The target was an RNA-binding protein.

Target sequence: MQLLISNLPVDTSNEDVLQLLTEQLGAPAPVEVKVEAGDAGRNAIAYIRYPADTPATLGKVLDDKISGLHYKGHDLDAAVTHNFKD

Starting minibinder, 92 residues: MSKVKDLRSEDDVLAYIKDKIEANREEFTDELIESFLNLIRSAFEKGREEGFRRALEILVEDGKKFAKGLPKKYRHARVVLRALLNKIEKLI

In silico complex, binder last:
């Protein structure tokens, strides 16, 4: 299962996203977190991967908790996505 | 099958985008798909005299404005489209 988080602060690290997911939102640790610059360096996008057998309900819960979440001055968006690793 | 680094033409970009949209089909309507594909074609028409790189710059700029303006009911499609545009932007 892949999850995208958009509109993160520009200086967000992989560890910040891991902590957001596990510590703040109580989610399992993902297999992979990759944070990339977005919107001409004004924000960041996180690409998050969970195991293929992850229940679809986790994706829905994380989308609901993250979409519209105010995080360090930014309102986040999220989506469960497919085929975004290359 | 296309990777972003292998994009060389308008047809490559359209095929790449269609493939990613199809993988996330439930987030899109036919109307939204056609609107975004037409935006791509327009970017390549505007950049035709200046070359492939300029067309990608126009696509990224216009595409991000398009995604930002989408209604709330397309919020997941907006996230998908912005991520795709960011991958194309890194090619520039």
């Amino acid at each position: 299962m892949q999850l995208l988080i958009s509109n993160l602060p520009v200086d967000t690290s992989n560890e910040d996203v891991l902590q957001l997911l596990t510590e703040q939102l109580g989610a399992p640790a993902p297999v992979e977190v990759k944070v990339e610059a977005g919107d001409a360096g004004r924000n960041a996008i996180a690409y998050i991967r969970y195991p293929a057998d992850t229940p679809a309900t986790l994706g829905k819960v994380l989308d609901d908790k993250i979409s519209g979440l105010h995080y360090k001055g930014h309102d986040l968006d999220a989506a469960v996505t497919h085929n975004f690793k290359d | 099958m296309s990777k972003v680094k292998d994009l060389r033409s308008e047809d490559d970009v359209l095929a790449y985008i269609k493939d990613k949209i199809e993988a996330n089909r439930e987030e899109f309507t036919d109307e939204l798909i056609e609107s975004f594909l037409n935006l791509i074609r327009s970017a390549f028409e505007k950049g035709r005299e200046e070359g492939f790189r300029r067309a990608l710059e126009i696509l990224v700029e216009d595409g991000k404005k398009f995604a930002k303006g989408l209604p709330k009911k397309y919020r997941h499609a907006r996230v998908v489209l912005r991520a795709l545009l960011n991958k194309i932007e890194k090619l520039i």

Every structure and every effect on binding described here was computed with a predictive model, and none was measured.

## Mutant 1: Lys20→Gln

Swapping Lys20→Gln in the binder's first helix gave a poorer predicted binder than the starting design. The lysine had lain against the target's Asn83 and hydrogen bonded to its backbone. Glutamine is shorter and uncharged, and may have held that loop less well, but the model could not place the mutant reliably.

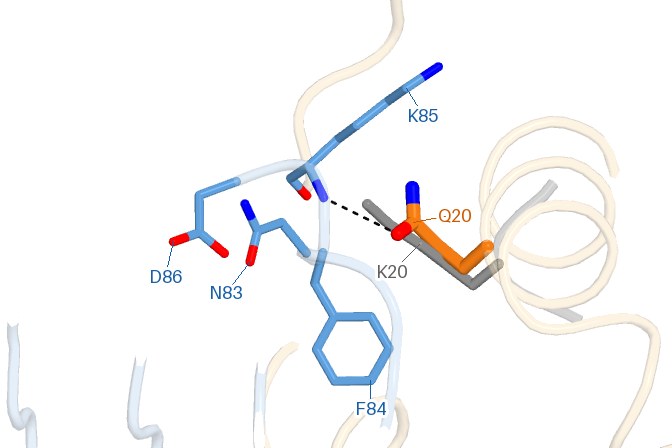
Lys20→Gln, with the old side chain in gray, the new one in orange, and target residues Asn83, Phe84, Lys85 and Asp86 in blue. Throughout, dashed lines are the polar contacts of just the one model drawn; the text counts only contacts that most of the models share.

## Mutant 2: Arg75→Val

Predicted affinity fell with Arg75→Val, in the binder's fourth helix. The arginine had formed a salt bridge with the target's Asp63 and a hydrogen bond to its Ser67. A valine side chain can do neither, which probably accounted for the drop, although no dependable complex emerged to confirm it.

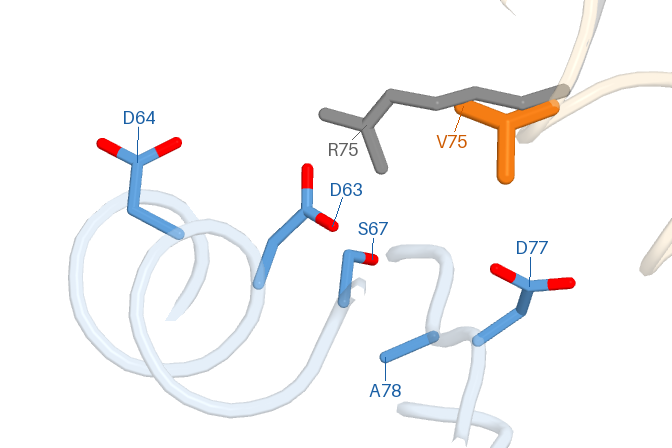
Arg75→Val, shown with the target's Asp63, Asp64, Ser67, Asp77 and Ala78.

## Mutant 3: Arg78→Tyr

One turn along the same helix, Arg78→Tyr badly underperformed the starting design in silico. The swap removed a salt bridge to the target's Asp77 and left the binder's position uncertain. A neutral aromatic ring was presumably a poor substitute for a flexible, positive side chain opposite that carboxylate.

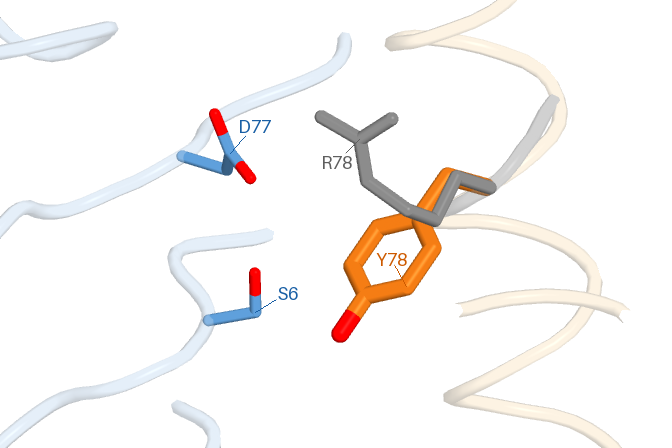
Arg78→Tyr, superimposed on the earlier design's pose, with the target's Ser6 and Asp77.

## Mutant 4: Ala23→Val and Arg82→Val

Together, Ala23→Val in helix 1 and Arg82→Val in helix 4 were expected to reduce affinity. Ala23 had rested against the target's His82, while Arg82 had paired with its Asp39. Crowding by the branched valine at position 23 or loss of the charge pair could each have been responsible. With both swaps made at once and no trustworthy docking, the two could not be separated.

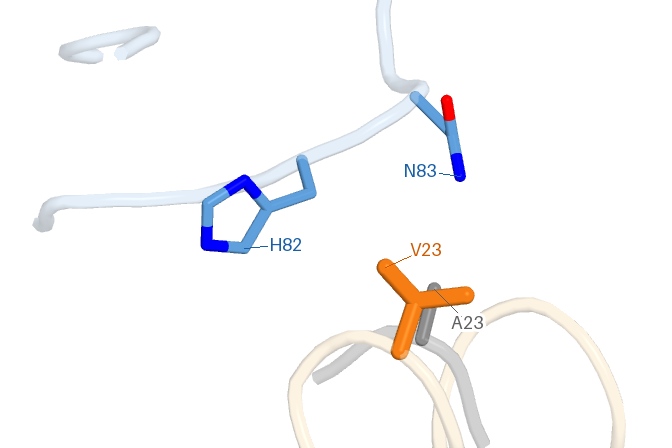
Ala23→Val beside the target's His82 and Asn83.

## Mutant 5: Met1→Ser

Predicted affinity rose with Met1→Ser, in the loop at the binder's amino terminus. Neither methionine nor serine kept up any contact with the target, so the interface offered no explanation. This mutant replaced the starting design as the best design so far, and Ser1 was carried forward.

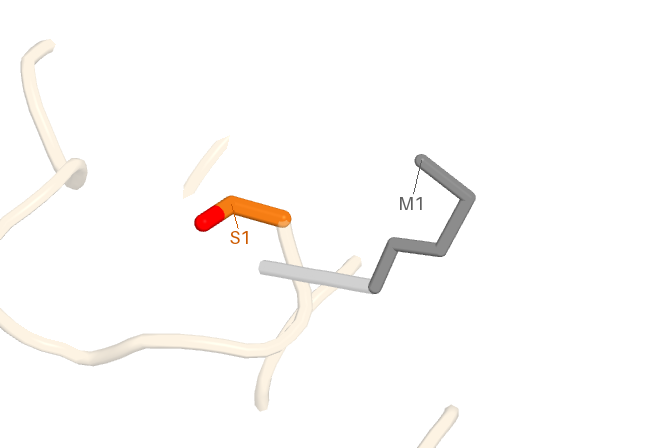
Met1→Ser, with the old binder superimposed on the new pose and no target residue near enough to draw.

## Mutant 6: His76→Phe and Ala83→Lys

A mutant carrying His76→Phe and Ala83→Lys, both in helix 4, was much less likely to bind, by the model. His76 had hydrogen bonded to the target's Asp63 while sitting against that residue and Ala79, and Ala83 had been tucked against the target's Phe84. Phenylalanine lacks histidine's polar ring nitrogens, and lysine puts a long, charged chain where a methyl group had been. Either could have done the damage, and the model found no convincing arrangement for the complex.

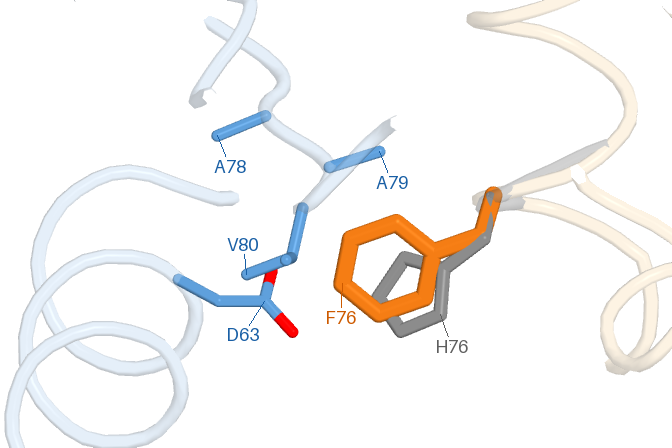
His76→Phe, overlaid on the earlier design's pose, with the target's Asp63, Ala78, Ala79 and Val80.

## Mutant 7: Glu89→Leu

Glu89→Leu, near the end of helix 4, left predicted affinity about where it was. The glutamate had only grazed the target's Asp39 and Ala40, and the leucine found no lasting partner. There seemed to be little to lose here in this design, and Glu89 stayed.

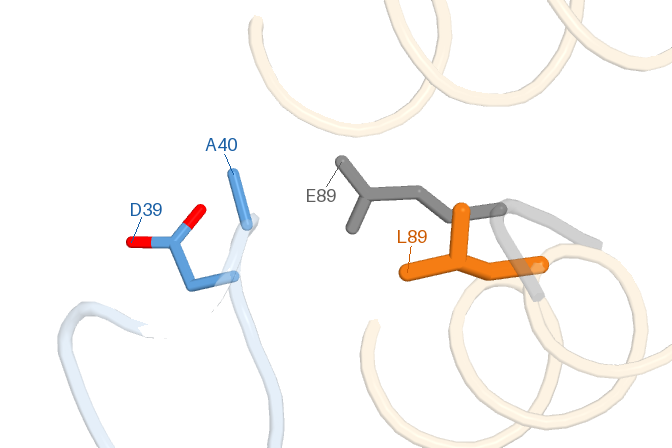
Glu89→Leu near the target's Asp39 and Ala40.

## Mutant 8: Lys20→Ile

With Lys20→Ile in helix 1, the binder performed about as well in silico as the best design so far, and the swap was not kept. In that design, Lys20 had hydrogen bonded to the backbone of the target's Asn83 and formed a salt bridge with its Asp86. Isoleucine leaned on the target's Phe84 instead. Elsewhere, binder Asp19 lost its hydrogen bond to target Asn83, and binder Asn86 settled against target Gly38. Hydrophobic contact may have paid for the lost polar bonds, a trade that the polar glutamine tried earlier was less equipped to make.

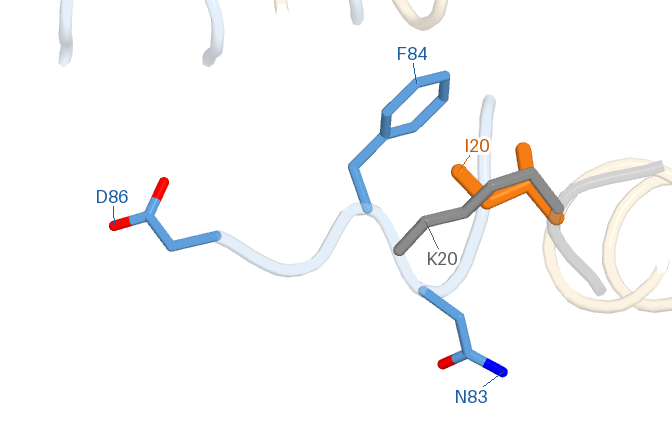
Lys20→Ile with the target's Asn83, Phe84 and Asp86.

## Mutant 9: Val79→Arg and Asn86→Arg

Predicted affinity fell steeply when helix 4 received both Val79→Arg and Asn86→Arg. Val79 had nestled among Leu4, Asp77, Ala78 and Ala79 on the target's strands. Asn86 had touched the target's Ile45 and hydrogen bonded to the backbone of its Ala37. The mutant could not be docked with confidence. A long, charged arginine seemed ill suited to the valine's snug site, but neither swap was tested alone.

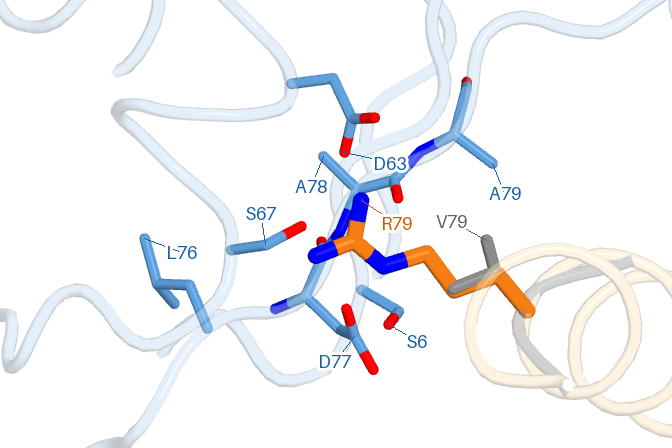
Val79→Arg, placed on the earlier design's pose, with target residues including Ser6, Asp63, Asp77, Ala78 and Ala79.

## Mutant 10: Asp19→Gln

The helix 1 swap Asp19→Gln was expected to make little difference to affinity. Aspartate had hydrogen bonded to the target's Asn83, which glutamine merely brushed. Binder Ala23 also drew away from that asparagine, while binder Asn86 gained contact with target Gly38. The hydrogen bond therefore looked dispensable, or at least easily offset, but Asp19 was retained.

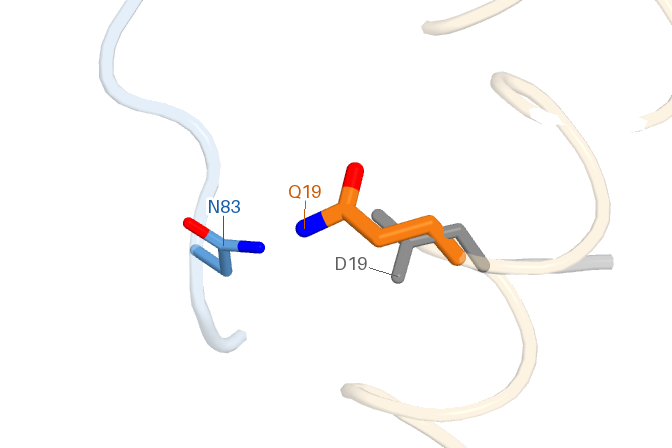
Asp19→Gln next to the target's Asn83.

## Mutant 11: Asn86→Gln

Asn86→Gln, in helix 4, produced a far better predicted binder. Asparagine had hydrogen bonded to the backbone of the target's Ala37. Glutamine, longer by a methylene, bonded to the backbones of the flanking Glu36 and Gly38, lay against Gly38 and preserved the contact with target Ile45. Binder Glu89 also came to rest on target Asp39.

The extra reach plausibly let the amide fit this strand more closely. The gain came even though salt bridges disappeared between binder Lys20 and target Asp86, and from binder Lys64 and Arg82 to target Asp39. Gln86 joined Ser1 in the best design so far.

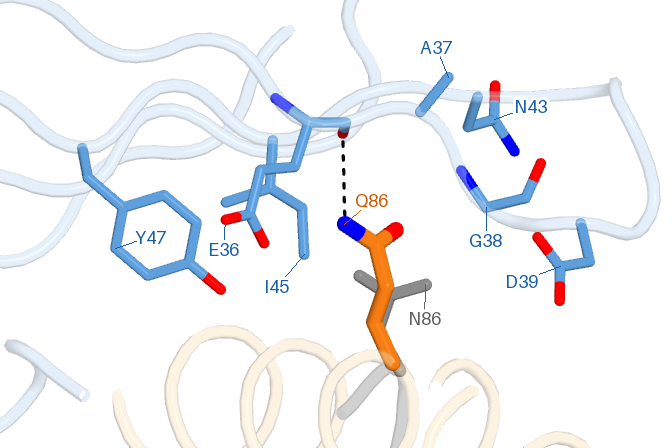
Asn86→Gln among the target's Glu36, Ala37, Gly38, Asp39, Asn43, Ile45 and Tyr47.

## Mutant 12: Arg78→Tyr alongside Gln86

Made in the design that now carried Ser1 and Gln86, Arg78→Tyr again caused a large fall in predicted affinity. Tyrosine scarcely reached the target's Asp77, with which arginine had formed a salt bridge. Further along helix 4, Gln86 lost its hydrogen bond to the backbone of target Gly38. The same result in two backgrounds suggested that the charge pair mattered.

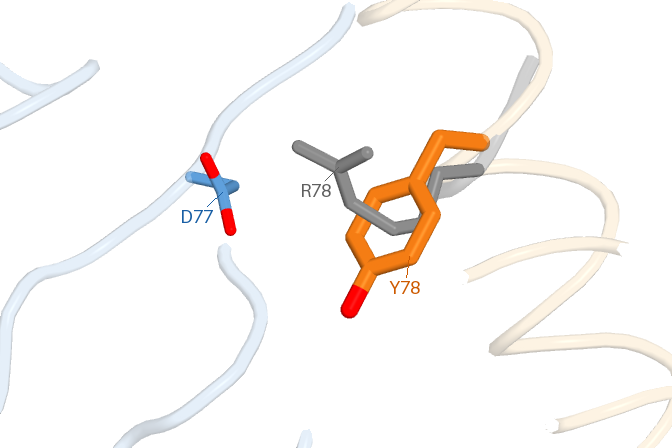
Arg78→Tyr opposite the target's Asp77.

## Mutant 13: Ser2→Gln and Ala83→Met

Combining Ser2→Gln in the amino-terminal loop with Ala83→Met in helix 4 made binding far less likely, by the model. Binder position 2 had no persistent contact with the target before or after. Where alanine had met only the target's Phe84, methionine also reached its Leu4, Ser6, Ala78 and Ala79, and the binder sat differently. The larger side chain may have forced the helix out of its seat, although a contribution from Gln2 could not be excluded.

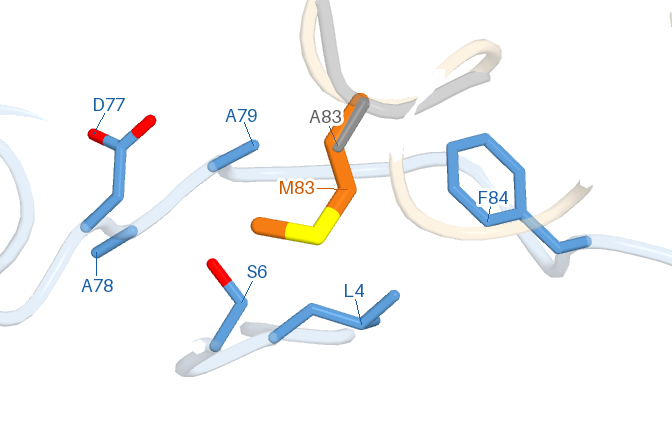
Ala83→Met, with the old binder overlaid on the new pose, among the target's Leu4, Ser6, Asp77, Ala78, Ala79 and Phe84.

## Mutant 14: Ala83→Thr

On its own, Ala83→Thr underperformed the best design so far by a wide margin in silico. Threonine kept alanine's contact with the target's Phe84 and added its Leu4, Ile45 and Tyr47. Binder Lys64 and Arg82 regained their salt bridges to target Asp39, and binder Lys87 exchanged a salt bridge with target Glu36 for a hydrogen bond to the Phe84 backbone. Meanwhile, binder Gln86 lost its bonds to the backbones of target Glu36 and Gly38.

Even a modest increase in bulk appeared to disturb the neighbors on helix 4. That reading also fitted the lysine and methionine mutants: touching more of the target from this position did not mean fitting it better.

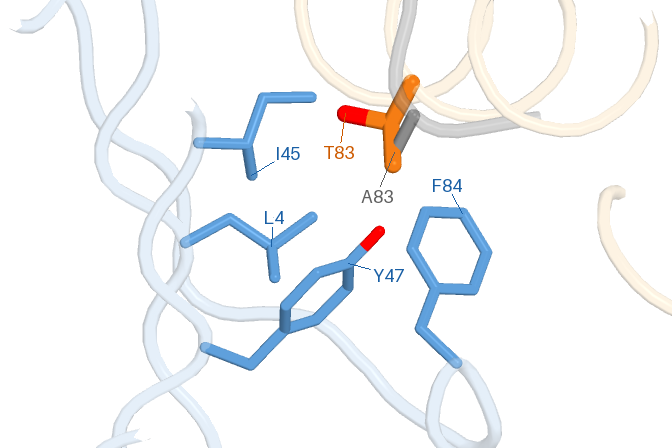
Ala83→Thr with the target's Leu4, Ile45, Tyr47 and Phe84.

## Mutant 15: Val80→Met

Predicted affinity hardly moved with Val80→Met in helix 4. Like valine, methionine lay against the target's Phe84, and it extended to Thr81 as well. Binder Tyr16 gained a hydrogen bond to target Asp86, binder Arg75 paired with target Asp77, and binder Lys20 shifted its packing from target Asn83 to Phe84. Against that, binder Asp19 lost its hydrogen bond to target Asn83, and binder Lys87 its salt bridge to target Glu36. Gains and losses apparently balanced, and Val80 remained.

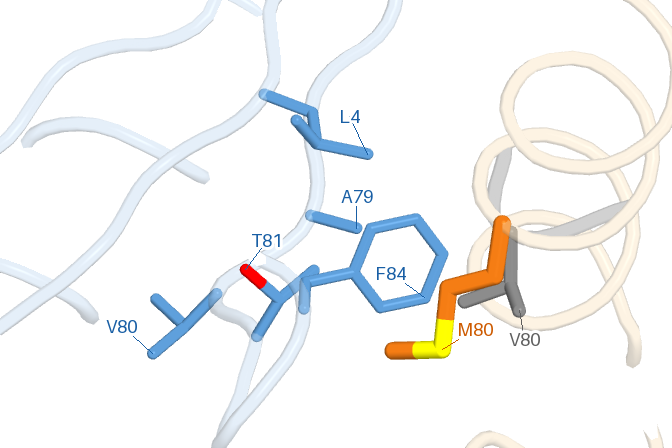
Val80→Met in the binder, with the target's Leu4, Ala79, Val80, Thr81 and Phe84.

## Mutant 16: Ala23→Ser and Lys64→Tyr

The pairing of Ala23→Ser in helix 1 with Lys64→Tyr in helix 3 was expected to enhance affinity. Serine preserved alanine's contact with the target's Asn83 and added a hydrogen bond to it. Lys64 had only skimmed the target's Ala40, whereas tyrosine lay against its Asp39 and hydrogen bonded to that residue's backbone. Binder Lys20 also gained a hydrogen bond to target Asn83 and contact with Phe84, and binder Val79 reached target Ser6. Binder Gln86, however, let go of target Gly38 and of the Glu36 backbone.

Each swap set a hydroxyl group beside a polar target loop, so either or both could have helped. Both were carried into the best design so far.

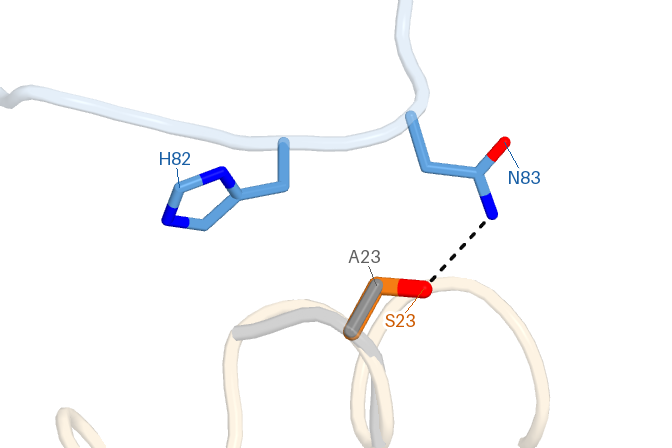
Ala23→Ser beside the target's His82 and Asn83.

## Mutant 17: His76→Val

His76→Val, in helix 4, yielded a much poorer predicted binder. Valine still touched the target's Ala79 but lost histidine's packing and hydrogen bond with its Asp63. Binder Tyr64 left target Asp39 for Arg42, and binder Lys20 parted from target Phe84. Binder Arg75 gained contact with target Asp77 and a bond to the Ala78 backbone, evidently without compensating. The likeliest reading was that Asp63 needed a polar partner here, consistent with the earlier double mutant carrying phenylalanine.

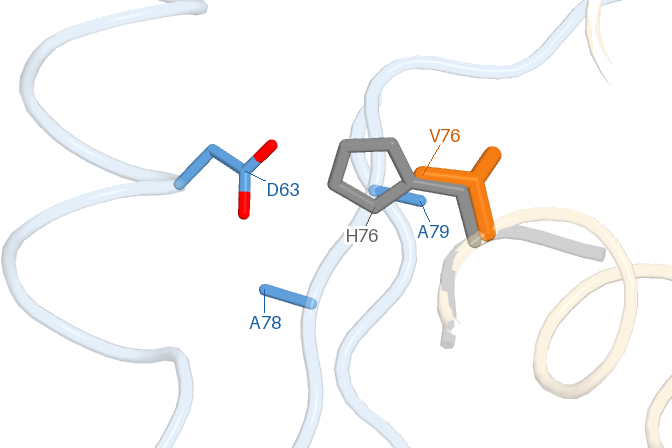
His76→Val with the target's Asp63, Ala78 and Ala79.

## Mutant 18: Glu26→Val

By the model, the helix 1 mutant Glu26→Val was about as likely to bind as the best design so far. Glutamate had made only glancing contact with the target's His82, and valine made none that persisted. The position seemed peripheral, and the swap was not adopted.

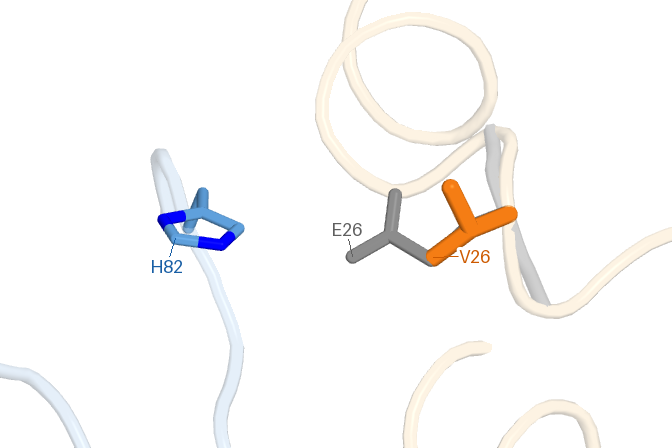
Glu26→Val near the target's His82.

## The best design overall

Mutant 16 was the best of the series, carrying Met1→Ser, Ala23→Ser, Lys64→Tyr and Asn86→Gln. It was a far better predicted binder than the starting design, and its interface was modelled with confidence.

Final sequence: SSKVKDLRSEDDVLAYIKDKIESNREEFTDELIESFLNLIRSAFEKGREEGFRRALEILVEDGYKFAKGLPKKYRHARVVLRALLQKIEKLI

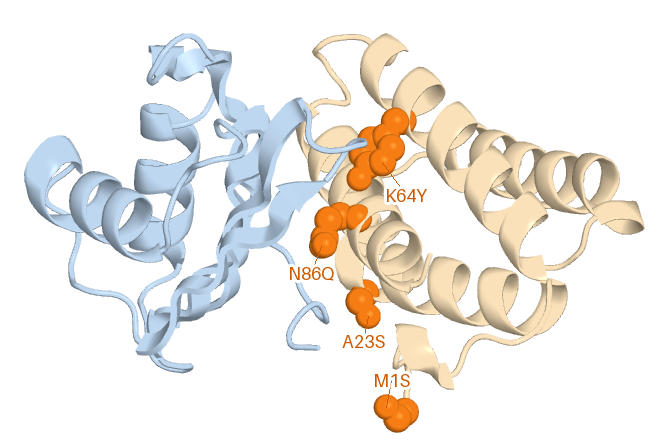
The whole final complex, with the target in pale blue, the binder in pale orange and the side chains that differ from the start as orange spheres.

## What this target wanted from a binder

The predictions favored an interface carried by helix 4, with a compact hydrophobic center. Binder Val79 sat on the target's strands around Leu4 and Ala79, while binder Val80, Ala83 and Leu84 gathered around target Phe84. Position 80 tolerated methionine, but position 83 appeared to need alanine's small size.

Around that center, the model preferred matched polar side chains: His76 for target Asp63, Arg78 for target Asp77, and glutamine over asparagine at position 86. Gln86 ended up against the target's Glu36 and Ile45 and hydrogen bonded to its Tyr47, so reach may have mattered more than any particular bond. Arginine also outperformed valine at binder position 75, though it was not among the final contacts.

At the target's loops, the predictions favored Ser23 and Tyr64 as a pair, facing target Asn83 and Asp39 respectively, and lysine or isoleucine over glutamine at binder position 20. The swaps at binder positions 19, 26 and 89 made little difference. The changes to avoid, by the model, were added bulk at 83, a nonpolar residue at 76, tyrosine in place of the positive charge at 78, arginines together at 79 and 86, and valines together at 23 and 82.